# Editing an antibody Fv against a cupin protein

The target was a cupin domain-containing protein from Hyphomicrobiales: MNKLMQPASAGRPEEEKFYVVDSDAMAWGDGGGEGFLSKELLYSEDGRGAHLIKVEPGAYAGSHSHDRIEHLFVLEGDFYDQNQTYKKGDFVVREAGANHIAGSKNGALIFLMFI

The starting Fv, numbered sequentially along each chain: VH: DVQLQESGPSLVKPSQTLSLTCSVTGDSIKDKIWSWIRKFPGNRLEYMGFVNPRDITVYNPSLKSRISITRDTSKNQYYLDLNSVTTEDTATYYCANHGLIYWGQGTLVTVSA VL: DIVLTQSPATLSVTPGNSVSLSCRASQSVSEVLHWYQQKSHESPRLLIKYASTRMSGIPSRFSGSGSGTDFTLSINSVETEDFGMYFCQQSDDSPRTFGGGTKLEIK

All structures and binding outcomes here were predicted computationally, and none was measured in an experiment.

## Round 1: heavy p.Ile56Tyr

Heavy Ile56, in CDR-H2, rested against target Lys105 and was changed to tyrosine. Predicted binding was far weaker than for the starting design, which remained the baseline. The variant could not be placed on the target with confidence, so its contacts were unknown. The larger ring may have been too bulky for this spot.

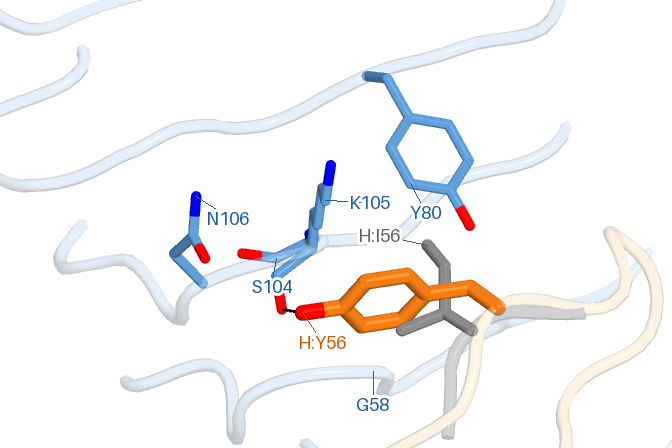
Heavy p.Ile56Tyr, with the old side chain in gray, the new one in orange, and target residues including Tyr80 and Lys105 in blue. Dashes in these pictures mark polar contacts in a single prediction; a bond that most other predictions lack is treated as absent in the text.

## Round 2: heavy p.Gly99Lys

In CDR-H3, heavy Gly99 only grazed target Glu34. With lysine in its place, the design was predicted to bind better and became the baseline. The lysine also just brushed Glu34, so the contacts did not explain the gain. One possibility is that a positive charge suited this acidic target loop even without a salt bridge.

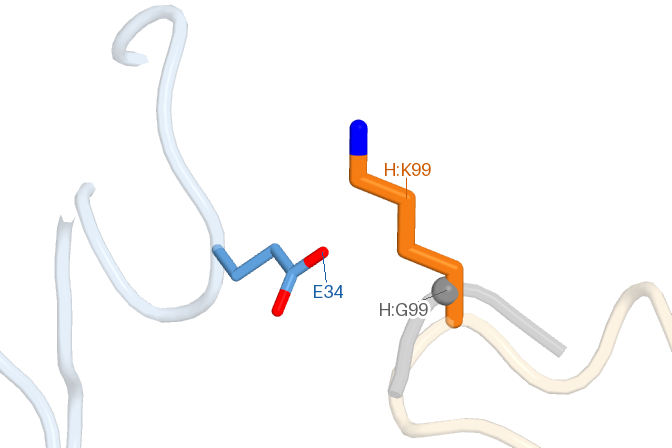
Heavy p.Gly99Lys beside target Glu34.

## Round 3: heavy p.Ile56Val

Valine replaced heavy Ile56, which in the new baseline lay against both Tyr80 and Lys105 of the target. The variant was expected to be a much weaker binder and was dropped. It had no reliable bound arrangement to inspect. Valine is just one carbon smaller, so together with round 1 this suggested a site sensitive to both size and shape.

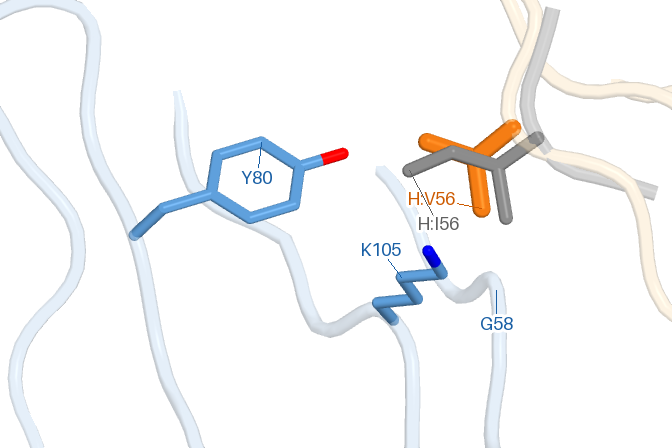
Heavy p.Ile56Val with target Gly58, Tyr80 and Lys105.

## Round 4: light p.Tyr50His

Light Tyr50, in CDR-L2, lay across target Gly29 and Asp30 and was exchanged for histidine. Predicted binding was sharply reduced, and tyrosine stayed. The modelled complex was too uncertain to yield contacts. Glycine leaves the target backbone open to a flat ring, and the smaller, more polar histidine may have covered it poorly.

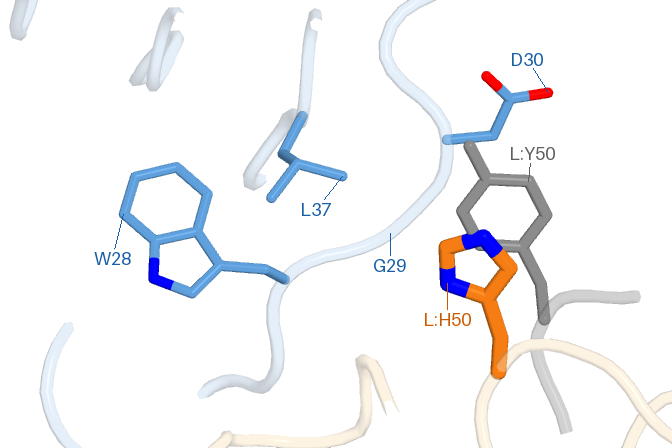
Light p.Tyr50His with target Trp28, Gly29, Asp30 and Leu37.

## Round 5: heavy p.Arg54Met

Heavy Arg54, in CDR-H2, leaned on target Tyr80. The design with methionine there was predicted to bind far worse, so arginine was retained. No trustworthy placement emerged. Methionine keeps a long, flexible chain but lacks the flat, charged guanidinium group, which may have mattered beside the ring of target Tyr80 and the acidic Asp81.

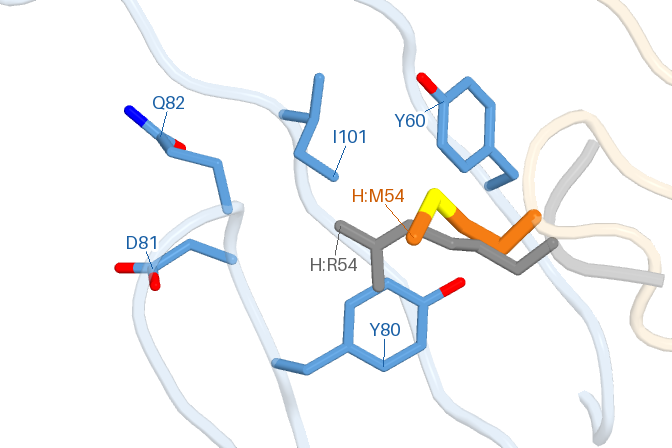
Heavy p.Arg54Met with target residues including Tyr60, Tyr80 and Asp81.

## Round 6: heavy p.Phe50Tyr

This edit added a hydroxyl to heavy Phe50, a CDR-H2 residue that sat against target Gly58. Predicted binding improved, and the edit joined heavy Lys99 in the baseline.

The tyrosine kept the Gly58 contact and formed hydrogen bonds to target Glu56 and the backbone of target Pro57. Heavy His98 also gained a hydrogen bond to Glu56. The hydroxyl probably helped because it reached polar partners while the ring kept its packing.

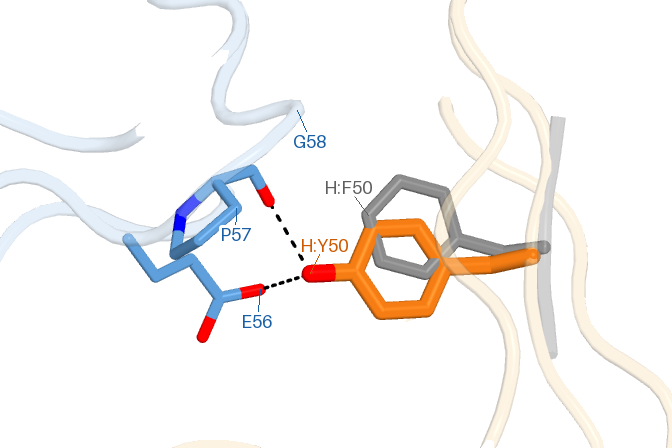
Heavy p.Phe50Tyr with target Glu56, Pro57 and Gly58.

## Round 7: light p.Glu31Lys

Light Glu31, in CDR-L1, touched target Ala27, and a change to lysine reversed its charge. Predicted binding was essentially unchanged, and the baseline kept glutamate. Lysine made the same contact with Ala27, which suggested that charge mattered little beside this small, neutral residue.

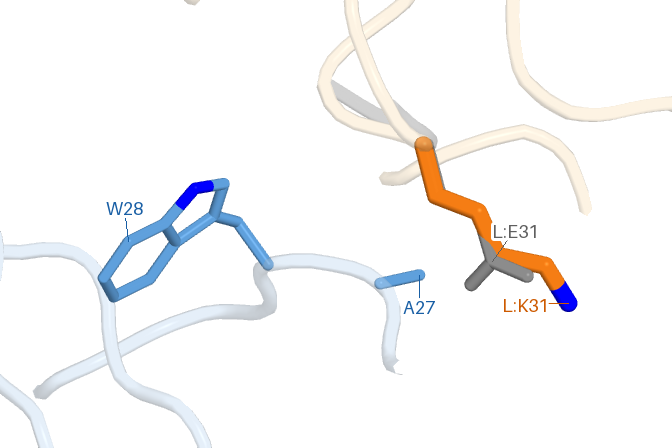
Light p.Glu31Lys beside target Ala27 and Trp28.

## Round 8: light p.Tyr50Phe

Light Tyr50 by now covered target Leu37 as well as Gly29 and Asp30. Changing it to phenylalanine removed its hydroxyl. The result was expected to be a stronger binder and was carried forward.

Phenylalanine touched the same residues, so the contacts alone gave no reason. A plausible one is that the ring did the useful work, while the hydroxyl was partly shielded from water without gaining a partner. That would also fit the result with polar histidine.

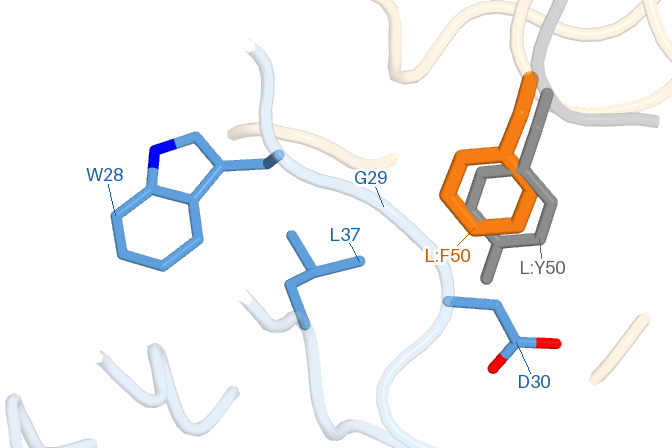
Light p.Tyr50Phe with target Trp28, Gly29, Asp30 and Leu37.

## Round 9: light p.Glu31Lys

Lysine again replaced light Glu31, which still rested on target Ala27, this time with light Phe50 present. Once more, predicted binding was about the same, and the edit was not kept. The Ala27 contact persisted, supporting the idea that this position accepted either charge.

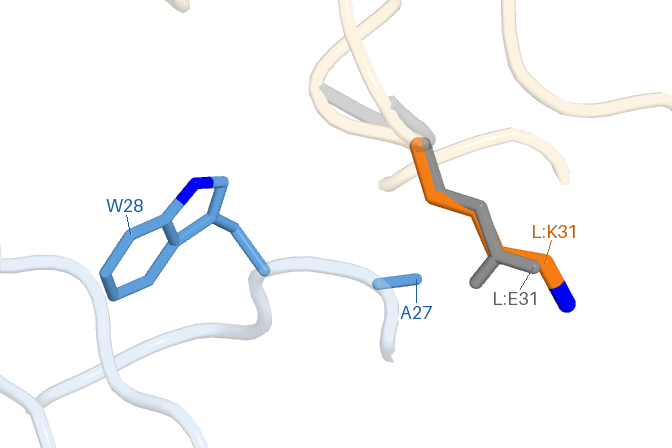
Light p.Glu31Lys with target Ala27 and Trp28.

## Round 10: heavy p.Lys30Ala

Heavy Lys30, in CDR-H1, had no consistent contact with the target and was trimmed to alanine. This left predicted binding roughly unchanged, and the baseline stood. Alanine did not engage the target either, so this side chain probably contributed little to the interface.

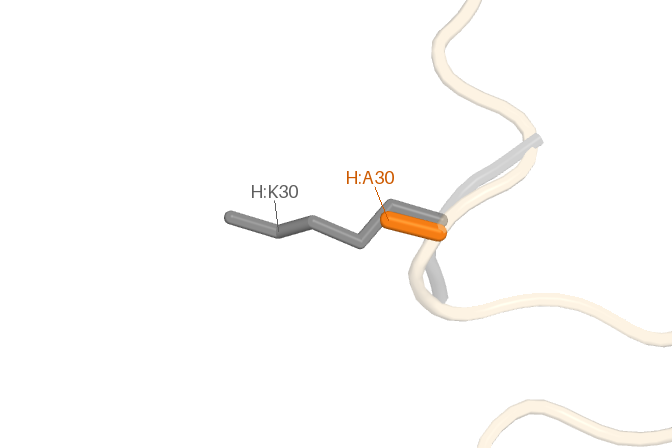
Heavy p.Lys30Ala, with no target residue near enough to be drawn.

## Round 11: heavy p.Lys99Tyr

Tyrosine replaced heavy Lys99, which at this stage skimmed target Asp30 and Gly33. The variant was predicted to bind worse, and lysine stayed.

Yet the tyrosine pressed against target Glu34 and hydrogen-bonded to the backbone of Gly33 and Glu34, while light Ser30 picked up a contact with target Ala27. These additions did not account for the decline. Losing the positive charge near an acidic loop may have outweighed them, in line with round 2.

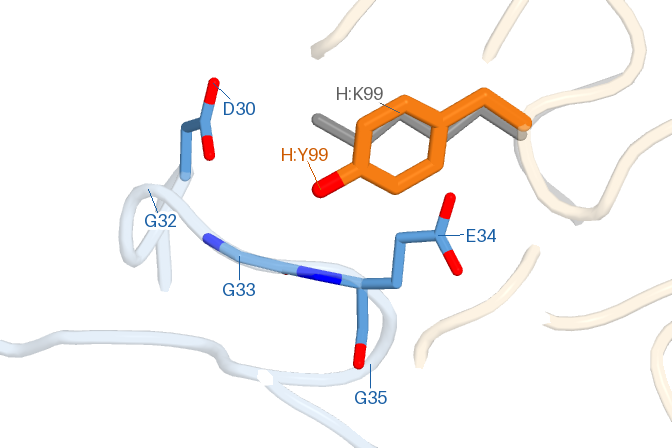
Heavy p.Lys99Tyr with target residues including Asp30, Gly33 and Glu34.

## Round 12: heavy p.Tyr50Leu

Heavy Tyr50 lay on target Gly58 and hydrogen-bonded to Glu56 and the Pro57 backbone. With leucine there, predicted binding was weaker, and the edit was discarded.

Leucine made only glancing contact with Pro57 and Gly58. New contacts appeared between heavy Arg54 and target Tyr60, and between light Ser94 and target Pro57, but apparently did not make up for the missing ring and hydroxyl.

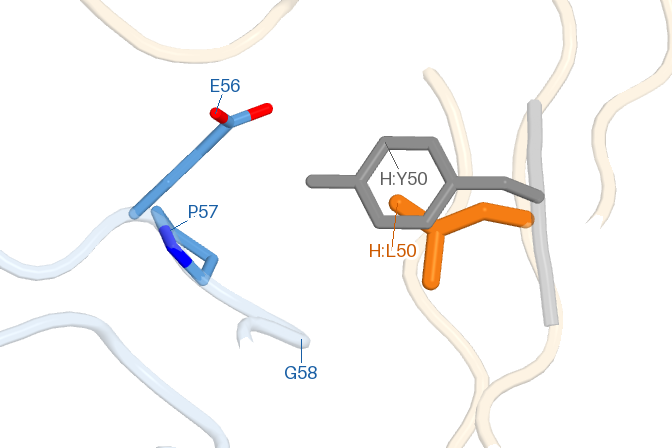
Heavy p.Tyr50Leu with target Glu56, Pro57 and Gly58.

## Round 13: light p.Phe50Asp

Aspartate took the place of light Phe50, whose ring covered target Gly29, Asp30 and Leu37. The design was expected to be a far weaker binder and was set aside.

Aspartate made no lasting target contact. Light Ser30 lost its packing and hydrogen bond with target Trp28, and heavy Ile33 lost contact with target Tyr60, although heavy Tyr50 gained packing against target Pro57. Removing the ring seemed to unsettle the wider interface, and repulsion from target Asp30 may have added to the cost.

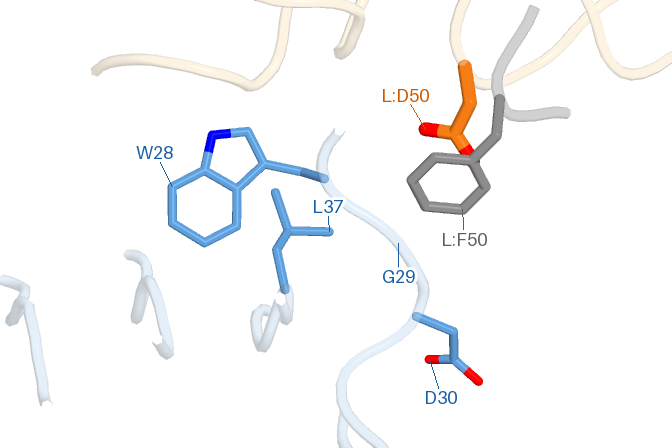
Light p.Phe50Asp with target Trp28, Gly29, Asp30 and Leu37.

## Round 14: heavy p.Tyr50Phe

Heavy Tyr50, in contact with target Glu56, Pro57 and Gly58, was returned to its original phenylalanine. Predicted binding was reduced, so tyrosine remained. The ring still met Gly58, but the hydrogen bonds to Glu56 and the Pro57 backbone were gone. This mirrored round 6 and again pointed to the hydroxyl as the source of that gain.

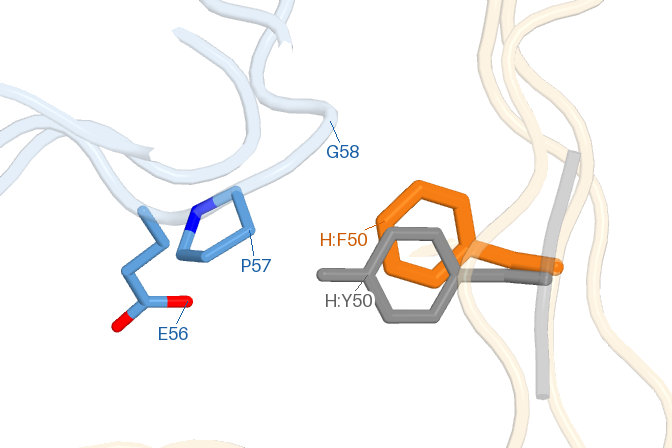
Heavy p.Tyr50Phe with target Glu56, Pro57 and Gly58.

## Round 15: light p.Phe50Thr

Light Phe50, lying over target Gly29, Asp30 and Leu37, was changed to threonine. The variant was predicted to bind much worse, and the baseline held. Threonine found no stable contact, and light Ser30 lost its hydrogen bond to the backbone of target Trp28. Since threonine is neutral, this suggested that losing the ring could be costly even without charge repulsion.

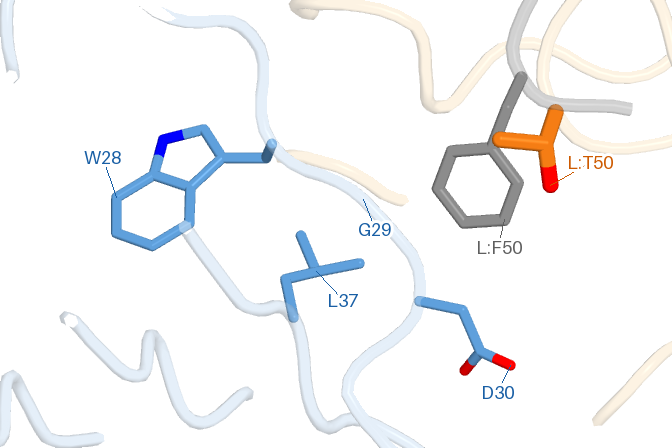
Light p.Phe50Thr with target Trp28, Gly29, Asp30 and Leu37.

## Round 16: light p.Phe50Pro

Proline was substituted for light Phe50, removing the ring that rested on target Gly29, Asp30 and Leu37. Predicted binding was weaker, though the drop was smaller than with aspartate or threonine, and phenylalanine was kept.

Proline did not consistently reach the target. Heavy Ile33 lost its packing and backbone hydrogen bond with target Glu34, which instead met heavy Lys99 and formed a salt bridge with light Lys49. Light Ser94 also reached target Pro57. These new contacts may have softened the loss.

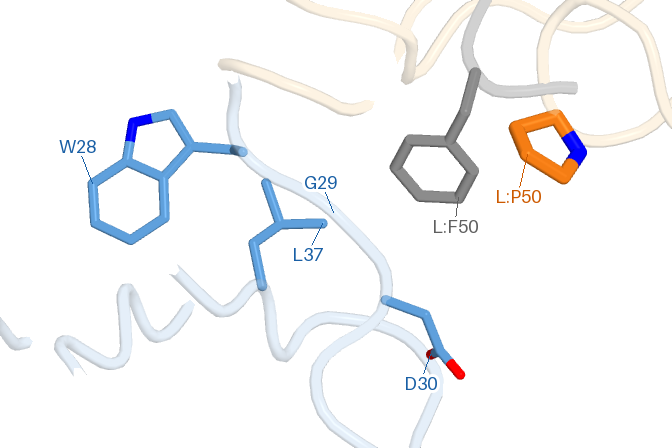
Light p.Phe50Pro with target Trp28, Gly29, Asp30 and Leu37.

## The final design

The best design was the baseline set in round 8, carrying heavy p.Gly99Lys, heavy p.Phe50Tyr and light p.Tyr50Phe. It was predicted to bind far better than the starting Fv, with moderate confidence in the modelled interface.

Its sequence: VH: DVQLQESGPSLVKPSQTLSLTCSVTGDSIKDKIWSWIRKFPGNRLEYMGYVNPRDITVYNPSLKSRISITRDTSKNQYYLDLNSVTTEDTATYYCANHKLIYWGQGTLVTVSA VL: DIVLTQSPATLSVTPGNSVSLSCRASQSVSEVLHWYQQKSHESPRLLIKFASTRMSGIPSRFSGSGSGTDFTLSINSVETEDFGMYFCQQSDDSPRTFGGGTKLEIK

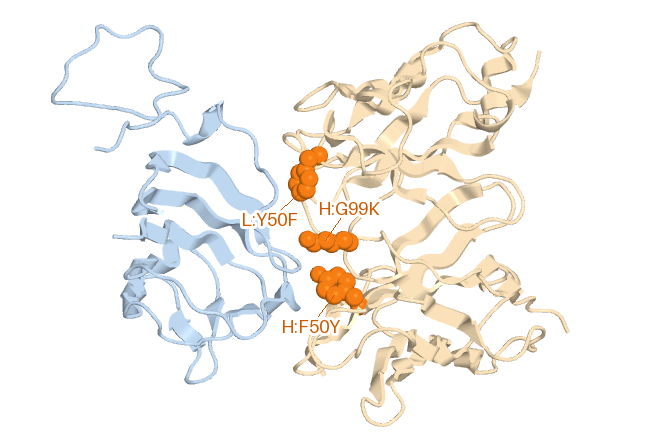
The whole final complex, with the target in pale blue, the binder in pale orange, and side chains that differ from the start as orange spheres.

## What this target wants from a binder

The predictions favored aromatic rings matched to their surroundings. Heavy position 50 did best with tyrosine, which covered target Gly58 and hydrogen-bonded to Glu56 and the Pro57 backbone. Light position 50 did best with phenylalanine over target Gly29, Asp30 and Leu37. The same hydroxyl was thus favored at one site and disfavored at the other.

Near target Tyr80, the predictions preferred arginine at heavy 54 and isoleucine at heavy 56, though the alternatives were too uncertainly placed to show why. Beside target Asp30 and Glu34, they preferred lysine at heavy 99, perhaps for its charge.

Other parts of the modelled interface were never edited, so their needs remained untested. Heavy Ile33 touched target Glu34, Ala59 and Tyr60, heavy Asn52 hydrogen-bonded to target Gly58 and Tyr80, and light Ser30 held target Trp28. Heavy His98 and light Arg96 engaged target Glu56, while light Asp92 formed a salt bridge with target Lys54.

The predictions argued against small or polar replacements for light Phe50, removing the hydroxyl of heavy Tyr50, resizing heavy Ile56, and neutral replacements for heavy Arg54 or Lys99. The edits at light 31 and heavy 30 made little difference, and extra contacts alone did not guarantee stronger predicted binding.